# A minibinder on the helical face of holo-[acyl-carrier-protein] synthase

The surface this binder covered, on holo-[acyl-carrier-protein] synthase from Hydrogenobaculum sp., was largely helical, a patch of phenylalanines and smaller hydrophobic residues bordered by arginine and lysine. All structures and outcomes here were computed, and no affinity was measured.

Target sequence: MLGIDIIKNIRIAKALERFGYHFLNRVYTEYEINLCKMNVECLSGRFAAKEASIKAFSFLSIRRFSFRDFEVVKSKNGIPELRIKDAYINDFLKAQKLKPFISISHEKEFSVAVCYITKEERIC

Starting binder, 67 residues: NRARRRVVEILREGAGDPLAAVKRAAQEYPQLTLDDIGLLALENLPLEVFFDFMEAIDEYAAILANQ

Here is the predicted structure of the unmutated complex.
């Protein structure tokens, strides 16, 4: 199950400049806002990752997901990771042996992200 | 308020031609700024549609500045 998204960083920059916390609160969690502050690259990468996650999770047919259902955290190694706090969704993923992965990349004007949901099963 | 509700309706109905919808909303409600119209789009429309309206607002503002 795969989702991909690309966004121009300027779209995020303009929305942030014009609407500030009205825009941020529609899209990001408090954790993400505190992590990124007003950094456009940080926000744009997370926007792309959340959109990619919405697309990937749509294949599960559980419910409709929105931007605030997903949280992109920074691991202890500084690597972006996807977090879902909803216990029901986490229990569903565990029962189905599914694990989501994200990756984010930046190139000057753009941010791109993927979300990949795969079987967690180990080889016997 | 009723003016804001009517603007949201105009934007929803006109999502297929965002520039025309922005122009209509601005002309029918001259008391509202383009930023007011943009905030209404942000608060009431899907984000993909909101970004389309942001671009339309920029285009309309540029048209007005050249008159």
């Amino acid at each position: 199950m795969l989702g991909i998204d690309i966004i121009k960083n300027i779209r995020i920059a303009k929305a942030l400049e014009r609407f500030g916390y009205h825009f941020l609160n529609r899209v990001y969690t408090e954790y993400e806002i505190n992590l990124c502050k007003m950094n456009v690259e940080c926000l744009s990468g997370r926007f792309a990752a959340k959109e990619a996650s919405i697309k990937a999770f749509s294949f599960l047919s559980i419910r409709r997901f929105s931007f605030r259902d997903f949280e992109v955290v920074k691991s202890k190694n500084g690597i972006p990771e996807l977090r879902i706090k909803d216990a029901y969704i986490n229990d569903f993923l565990k029962a189905q042996k599914l694990k989501p992965f994200i990756s984010i990349s930046h190139e000057k004007e753009f941010s791109v992200a993927v979300c990949y949901i795969t079987k967690e099963e180990r080889i016997c | 308020n009723r003016a804001r509700r009517r603007v949201v309706e105009i934007l929803r109905e006109g999502a297929g031609d965002p520039l025309a919808a922005v122009k209509r909303a601005a002309q029918e409600y001259p008391q509202l700024t383009l930023d007011d119209i943009g905030l209404l789009a942000l608060e009431n429309l899907p984000l993909e549609v909101f970004f389309d309206f942001m671009e339309a607002i920029d285009e309309y503002a540029a048209i007005l500045a050249n008159q």

The binder met this surface with helix 3, helix 4 and the loop between them. Each candidate was made from the best design up to that point, the parent sequence, and compared with it.

## The connecting loop and its flanking helices

It seemed that L45F, placed in the parent sequence, was inconsequential for predicted binding. This loop residue hydrogen-bonded to target Arg26 through its backbone, which phenylalanine did as readily as leucine. Leucine stayed.

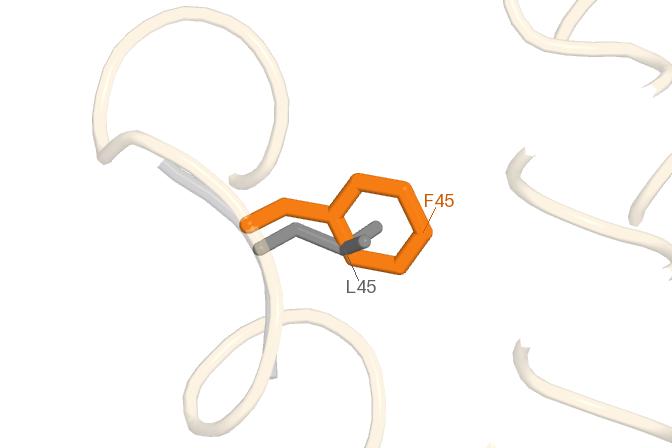
L45F, with the old side chain gray and the new orange; target residues, blue in other close-ups, were too distant to draw. The close-ups each come from a single predicted structure, whose polar contacts are dashed; the description keeps to bonds found in a majority of the models.

P46E with F51M was worth a look, because it impaired modelled binding. In the loop, Glu46 gained a salt bridge to target Arg64, where proline had only grazed Arg26. On helix 4, Met51 kept target Arg11 but lost Phe23 and Phe47, and that aromatic packing may have outweighed the new ion pair.

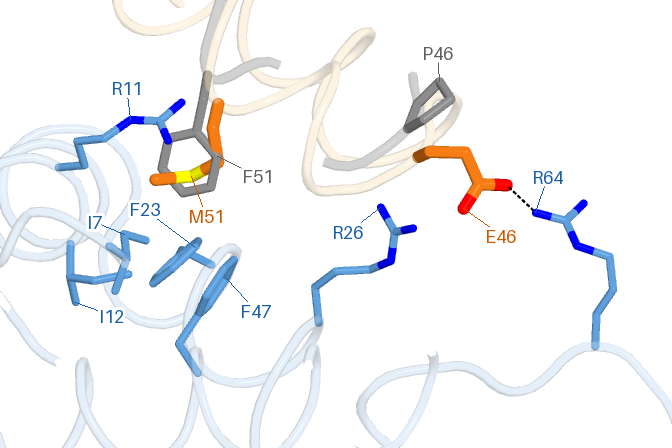
F51M and P46E, with target Arg11, Phe23, Arg26, Phe47 and Arg64.

L39M with D58E yielded a binder predicted to be about equivalent to the parent sequence, and was not kept. Met39 on helix 3 covered target Phe19 and His22 as leucine had. Glu58 on helix 4 retained the salt bridge to target Lys14 and packed against it, but let go of Arg18.

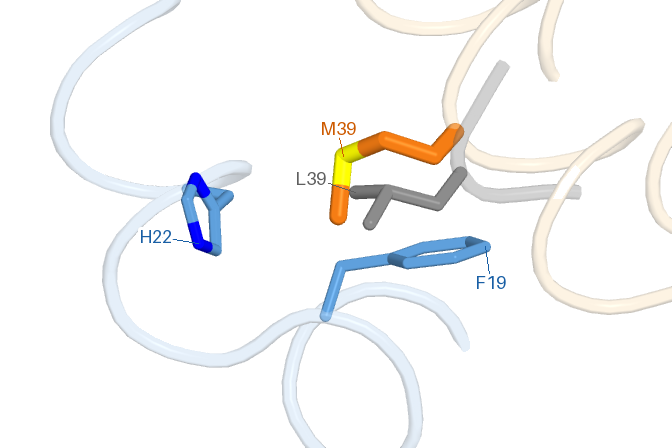
L39M beside target Phe19 and His22.

Together, L42W, E43T and E55D appeared strongly unfavorable to predicted binding. Binder Leu42 had nestled among target Phe19, His22 and Phe23, Glu43 had brushed His22, and Glu55 had paired with Arg11. Tryptophan may have been too large, but the binder could not be placed reliably, so no single cause could be assigned.

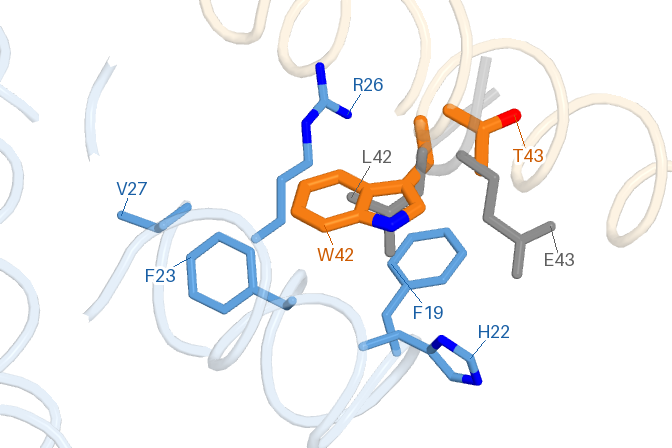
L42W and E43T, with target Phe19, His22, Phe23 and Arg26.

## The aromatic center

F51E deserved attention, because it severely impaired computed binding. Binder Phe51 had lain against target Arg11, Phe23 and Phe47, and with glutamate no trustworthy arrangement emerged. Burying a carboxylate among aromatic rings probably cost too much, even with an arginine nearby.

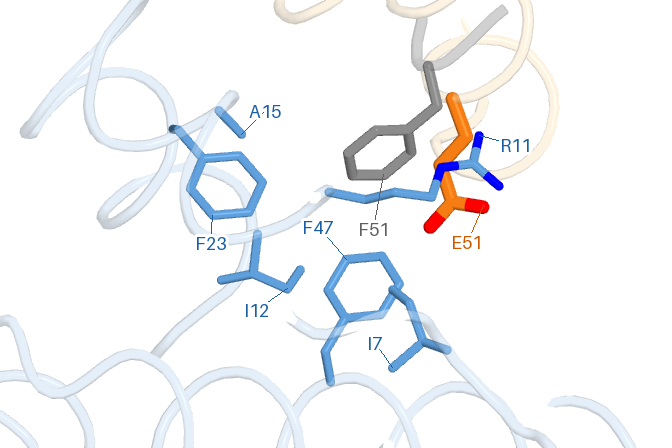
F51E among target Ile7, Arg11, Ile12, Phe23 and Phe47.

F50W, applied to this binder, yielded a much looser predicted complex. On helix 4, tryptophan still met target Phe19 and Phe23 but lost Ala15, while neighboring binder Phe51 came off target Arg11. The larger ring may have shifted how the helix sat.

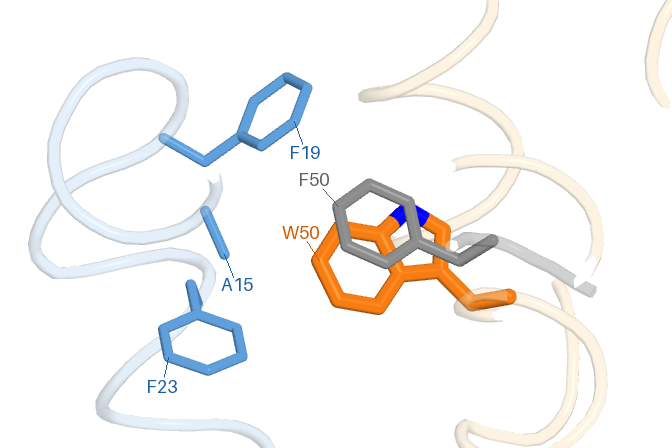
F50W against target Ala15, Phe19 and Phe23.

It seemed that G38F with L42M, both on helix 3, was very unfavorable to modelled binding. Glycine had scarcely reached target Phe19, whereas Phe38 packed on it and on Arg18; Met42 kept leucine's contacts and added packing on target Arg26. Binder Leu39 lost target His22, however, suggesting that the added bulk displaced the helix.

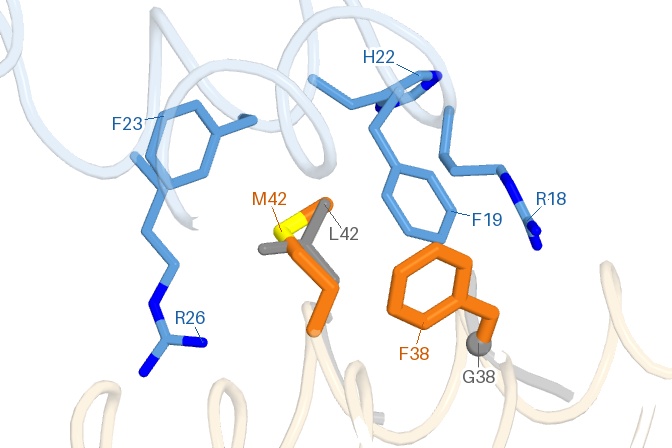
L42M and G38F, with target Arg18, Phe19, His22, Phe23 and Arg26.

## Helix 4 contacts and an outlying loop

D58H was worth examining, because it impaired predicted binding. Aspartate had formed salt bridges with target Lys14 and Arg18, while histidine found no steady partner, and binder Asp52 and Glu55 also lost target Arg11. Since glutamate had been tolerated here, negative charge was probably what this basic edge required.

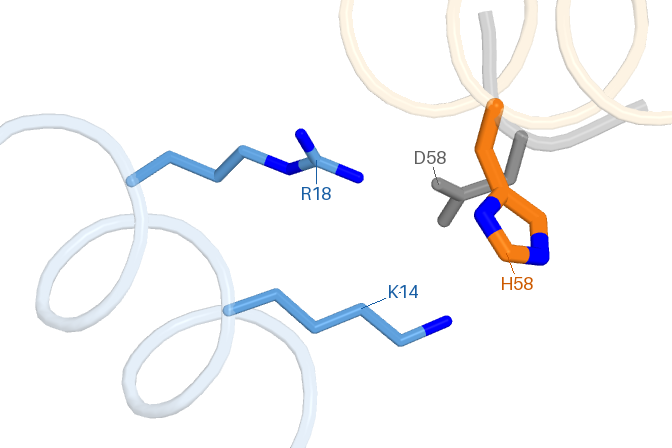
D58H near target Lys14 and Arg18.

L47I yielded a slightly tighter predicted binder and became the parent sequence. Near the start of helix 4, isoleucine retained target Val27 and Phe67 and exchanged packing on Arg26 for Phe23. Its different branching perhaps suited this hydrophobic corner a little better.

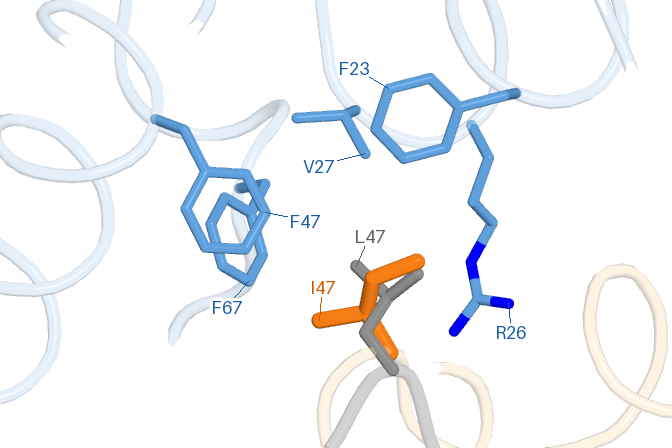
L47I among target Phe23, Arg26, Val27, Phe47 and Phe67.

In that new parent sequence, M54I appeared unfavorable to computed binding. Methionine, farther along helix 4, had lain across target Lys14 and Ala15, whereas isoleucine met only Phe19. A short side chain branched near the backbone may have been unable to follow the same path.

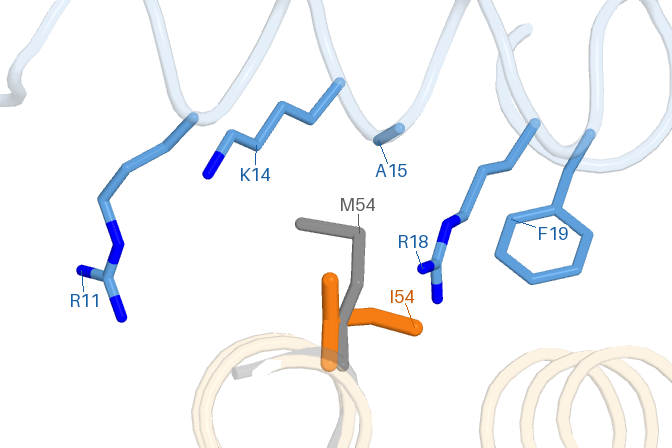
M54I, with target Lys14, Ala15, Arg18 and Phe19.

Y29N merited a look, because it left predicted binding about where it was. Neither residue at this loop position held the target. Elsewhere, binder Phe51 gained target Ile7, Met54 gained Arg18 and Phe50 lost Phe23, without net benefit, so tyrosine stayed.

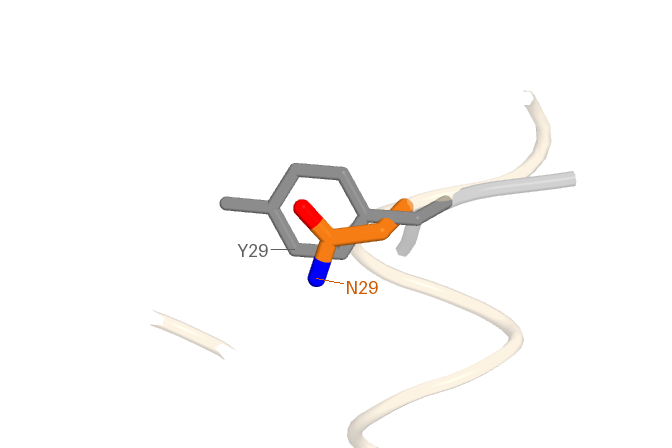
Y29N, with no target residue near enough to draw.

M54Y yielded a far looser binder in the prediction. Tyrosine hydrogen-bonded to the backbone of target Lys14 and packed on Lys14, Arg18 and Phe19, but left Ala15. Meanwhile binder Leu39 lost target Phe19, Ile47 lost Phe23, and Leu42 lost its backbone hydrogen bond to Arg26. Accommodating the ring apparently disturbed the rest of the interface.

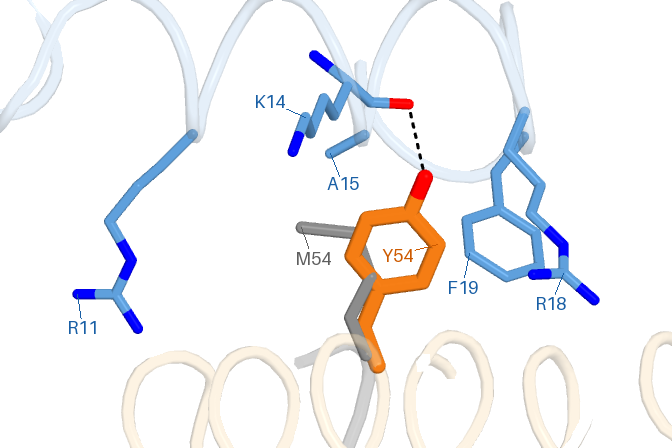
M54Y, with target Lys14, Ala15, Arg18 and Phe19.

It seemed that P18K, G38A and I47M together were unfavorable to predicted binding. Binder position 18, on helix 2, stayed out of contact. Ala38 packed on target Phe19, and Met47 added target Arg26 and Phe47 to isoleucine's partners. Yet binder Leu39 lost target His22, as it had with Phe38, hinting that even a methyl group at 38 was intrusive.

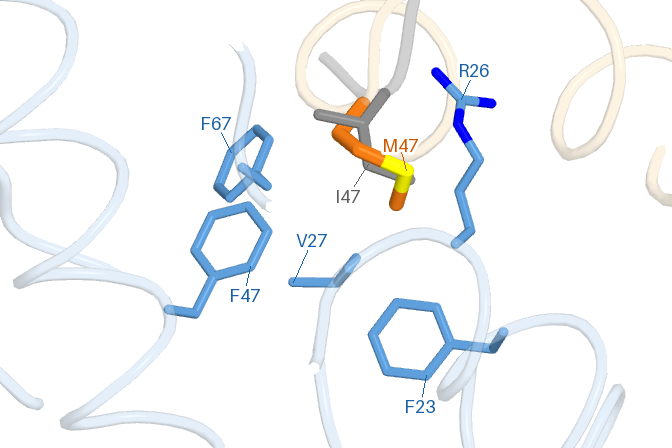
I47M among target Phe23, Arg26, Val27, Phe47 and Phe67.

M54N with A62E was worth a look, because it improved modelled binding, and both mutations were carried forward. Asn54 traded methionine's packing for side-chain and backbone hydrogen bonds to target Arg18. Binder Asp35 also settled against that arginine, and Phe51 reached target Ile7 and Ile12. Position 62 on helix 4 made no steady contact either way, so asparagine was the likelier contributor, though it was never tested alone.

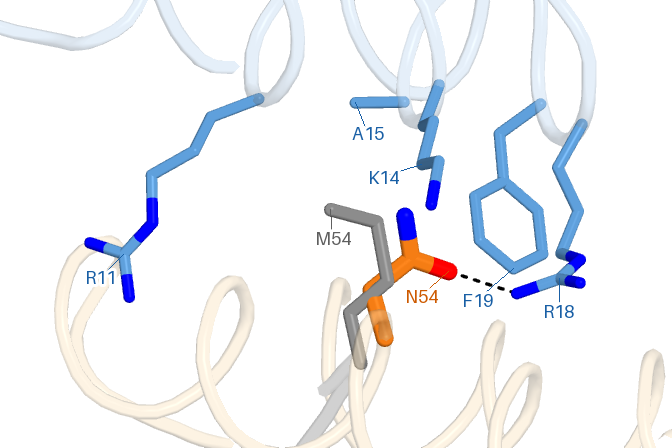
M54N, with target Lys14, Ala15, Arg18 and Phe19.

Y29H, E43Q and I47M yielded a tighter predicted binder, which became the parent sequence. His29 remained off the interface, Gln43 just grazed target His22 and Arg26, and Met47 had the same partners that isoleucine had by then acquired. These contacts explained little, although binder Glu48 no longer lay close to target Glu51, which may have relieved some repulsion.

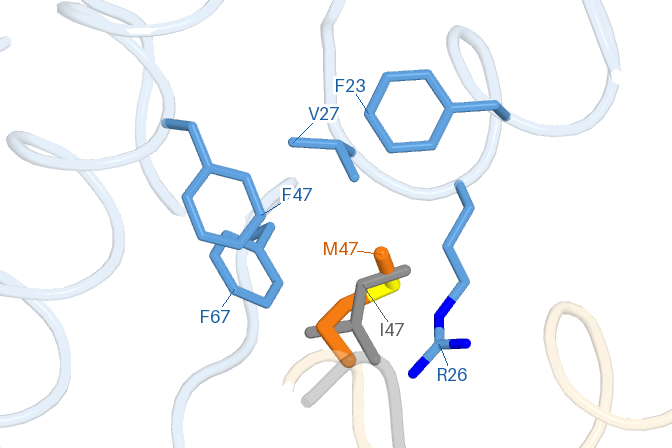
I47M, with target Phe23, Arg26, Val27, Phe47 and Phe67.

## The arginine rim and the hydrophobic corner

D35Q with N54Q appeared inconsequential for computed binding and was not retained. On helix 3, Gln35 replaced a salt bridge to target Arg18 with a hydrogen bond to its backbone and packing on Phe19. Gln54 left Arg18 to bond with the backbone of target Arg11 and Ala15, packing on Lys14 and Ala15. One polar network seemingly substituted for another.

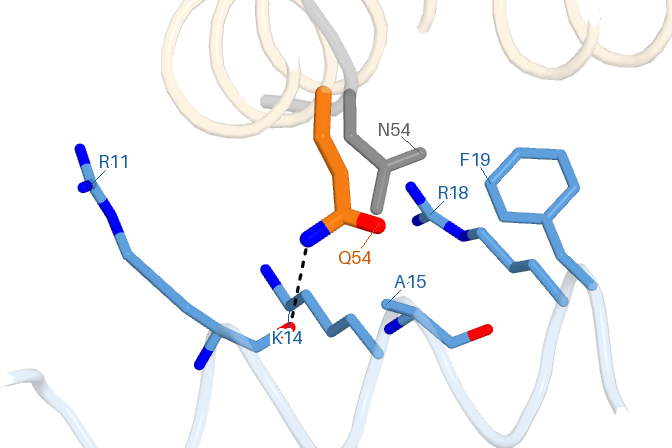
N54Q, with target Arg11, Lys14, Ala15 and Arg18.

The combination of Q31E, G38A and N54M deserved attention, because it greatly impaired predicted binding. Loop position 31 stayed out of contact. Met54 packed on target Lys14, Ala15 and Phe19 but surrendered the hydrogen bonds to Arg18. Ala38 met target Phe19, and binder Leu39 again lost target His22. Either change, or both, could have been responsible.

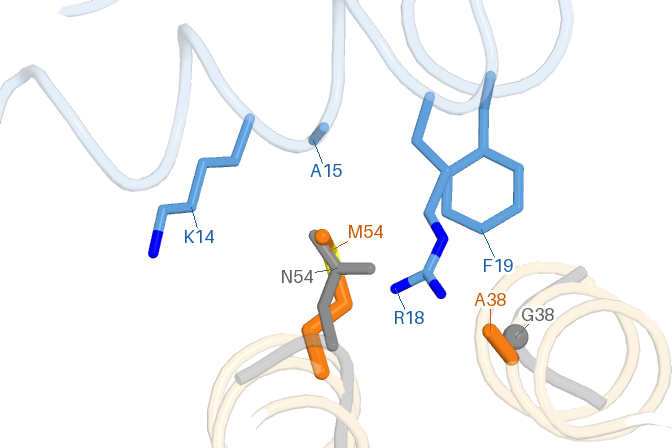
N54M and G38A, with target Lys14, Ala15, Arg18 and Phe19.

M47Y, D52E and E55Y yielded a much looser modelled complex. Tyr47 hydrogen-bonded to the backbone of target Arg26 but left Phe23, and binder Leu42 and Leu45 lost their own backbone bonds to Arg26. Glu52 preserved the salt bridge to target Arg11, whereas Tyr55 gave up its bridge and merely brushed Lys14. Crowding at 47 and lost charge at 55 were both plausible causes.

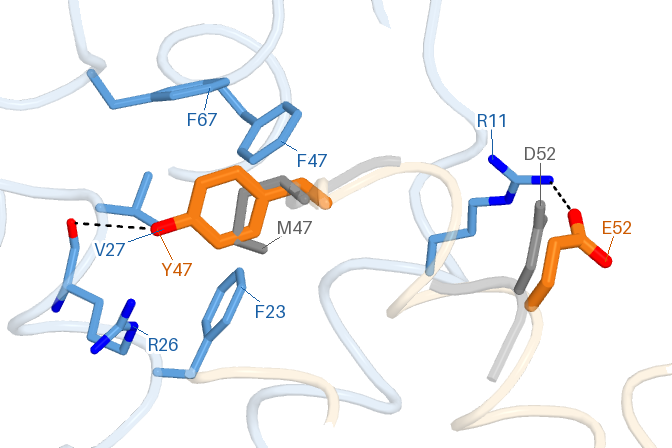
M47Y and D52E, with target Arg11, Phe23, Arg26, Val27, Phe47 and Phe67.

It seemed that Q43T with D52A made little difference to predicted binding, and the parent sequence stood. Thr43, like glutamine, only skimmed target Arg26. Ala52 lost the salt bridge to target Arg11, perhaps cheaply because binder Glu55 still paired with that arginine and now packed against it.

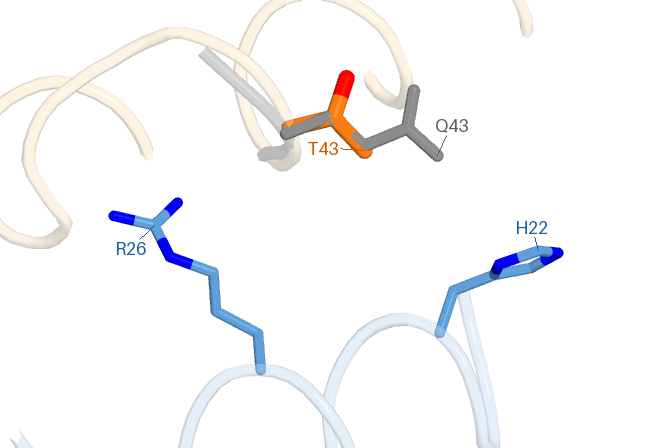
Q43T near target His22 and Arg26.

## The interface as a whole

The best design carried Y29H, E43Q, L47M, M54N and A62E relative to the start. It was predicted to bind far better than the starting binder, with a confidently modelled interface.

Final sequence: NRARRRVVEILREGAGDPLAAVKRAAQEHPQLTLDDIGLLALQNLPMEVFFDFNEAIDEYAEILANQ

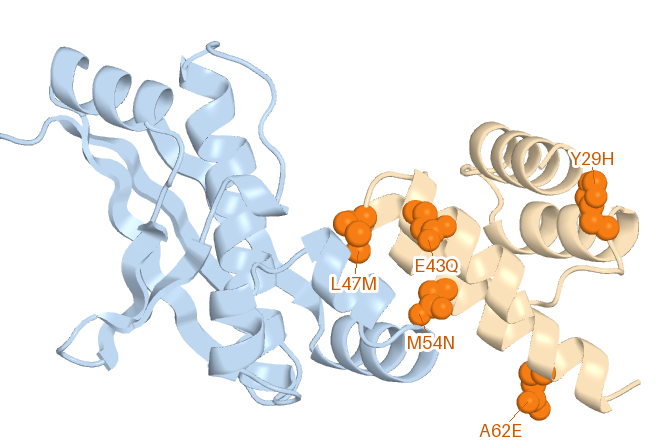
The final complex, with the target pale blue, the binder pale orange and side chains that differ from the start as orange spheres.

The predictions favored a hydrophobic center on the binder: Leu39 and Leu42 over target Phe19 and His22, phenylalanine at both 50 and 51, and an aliphatic residue such as methionine or isoleucine at 47, facing target Val27 and Phe67. The backbones of binder residues 42 and 45 held target Arg26.

Around that center, they favored polar partners for the basic rim: an acid at binder position 58 for target Lys14 and Arg18, and an amide at 54, with Asn54 and Asp35 engaging target Arg18. Binder Glu55 paired with target Arg11 and was replaced only in much poorer candidates carrying other mutations, whereas Asp52 looked dispensable.

They disfavored charge at binder position 51, tryptophan at 50, and isoleucine or tyrosine at 54. Every candidate that enlarged Gly38, or put an aromatic ring at 42 or 47, also fared worse, although those mutations were never isolated. On this surface, extra bulk often gained local contacts while established ones were lost elsewhere.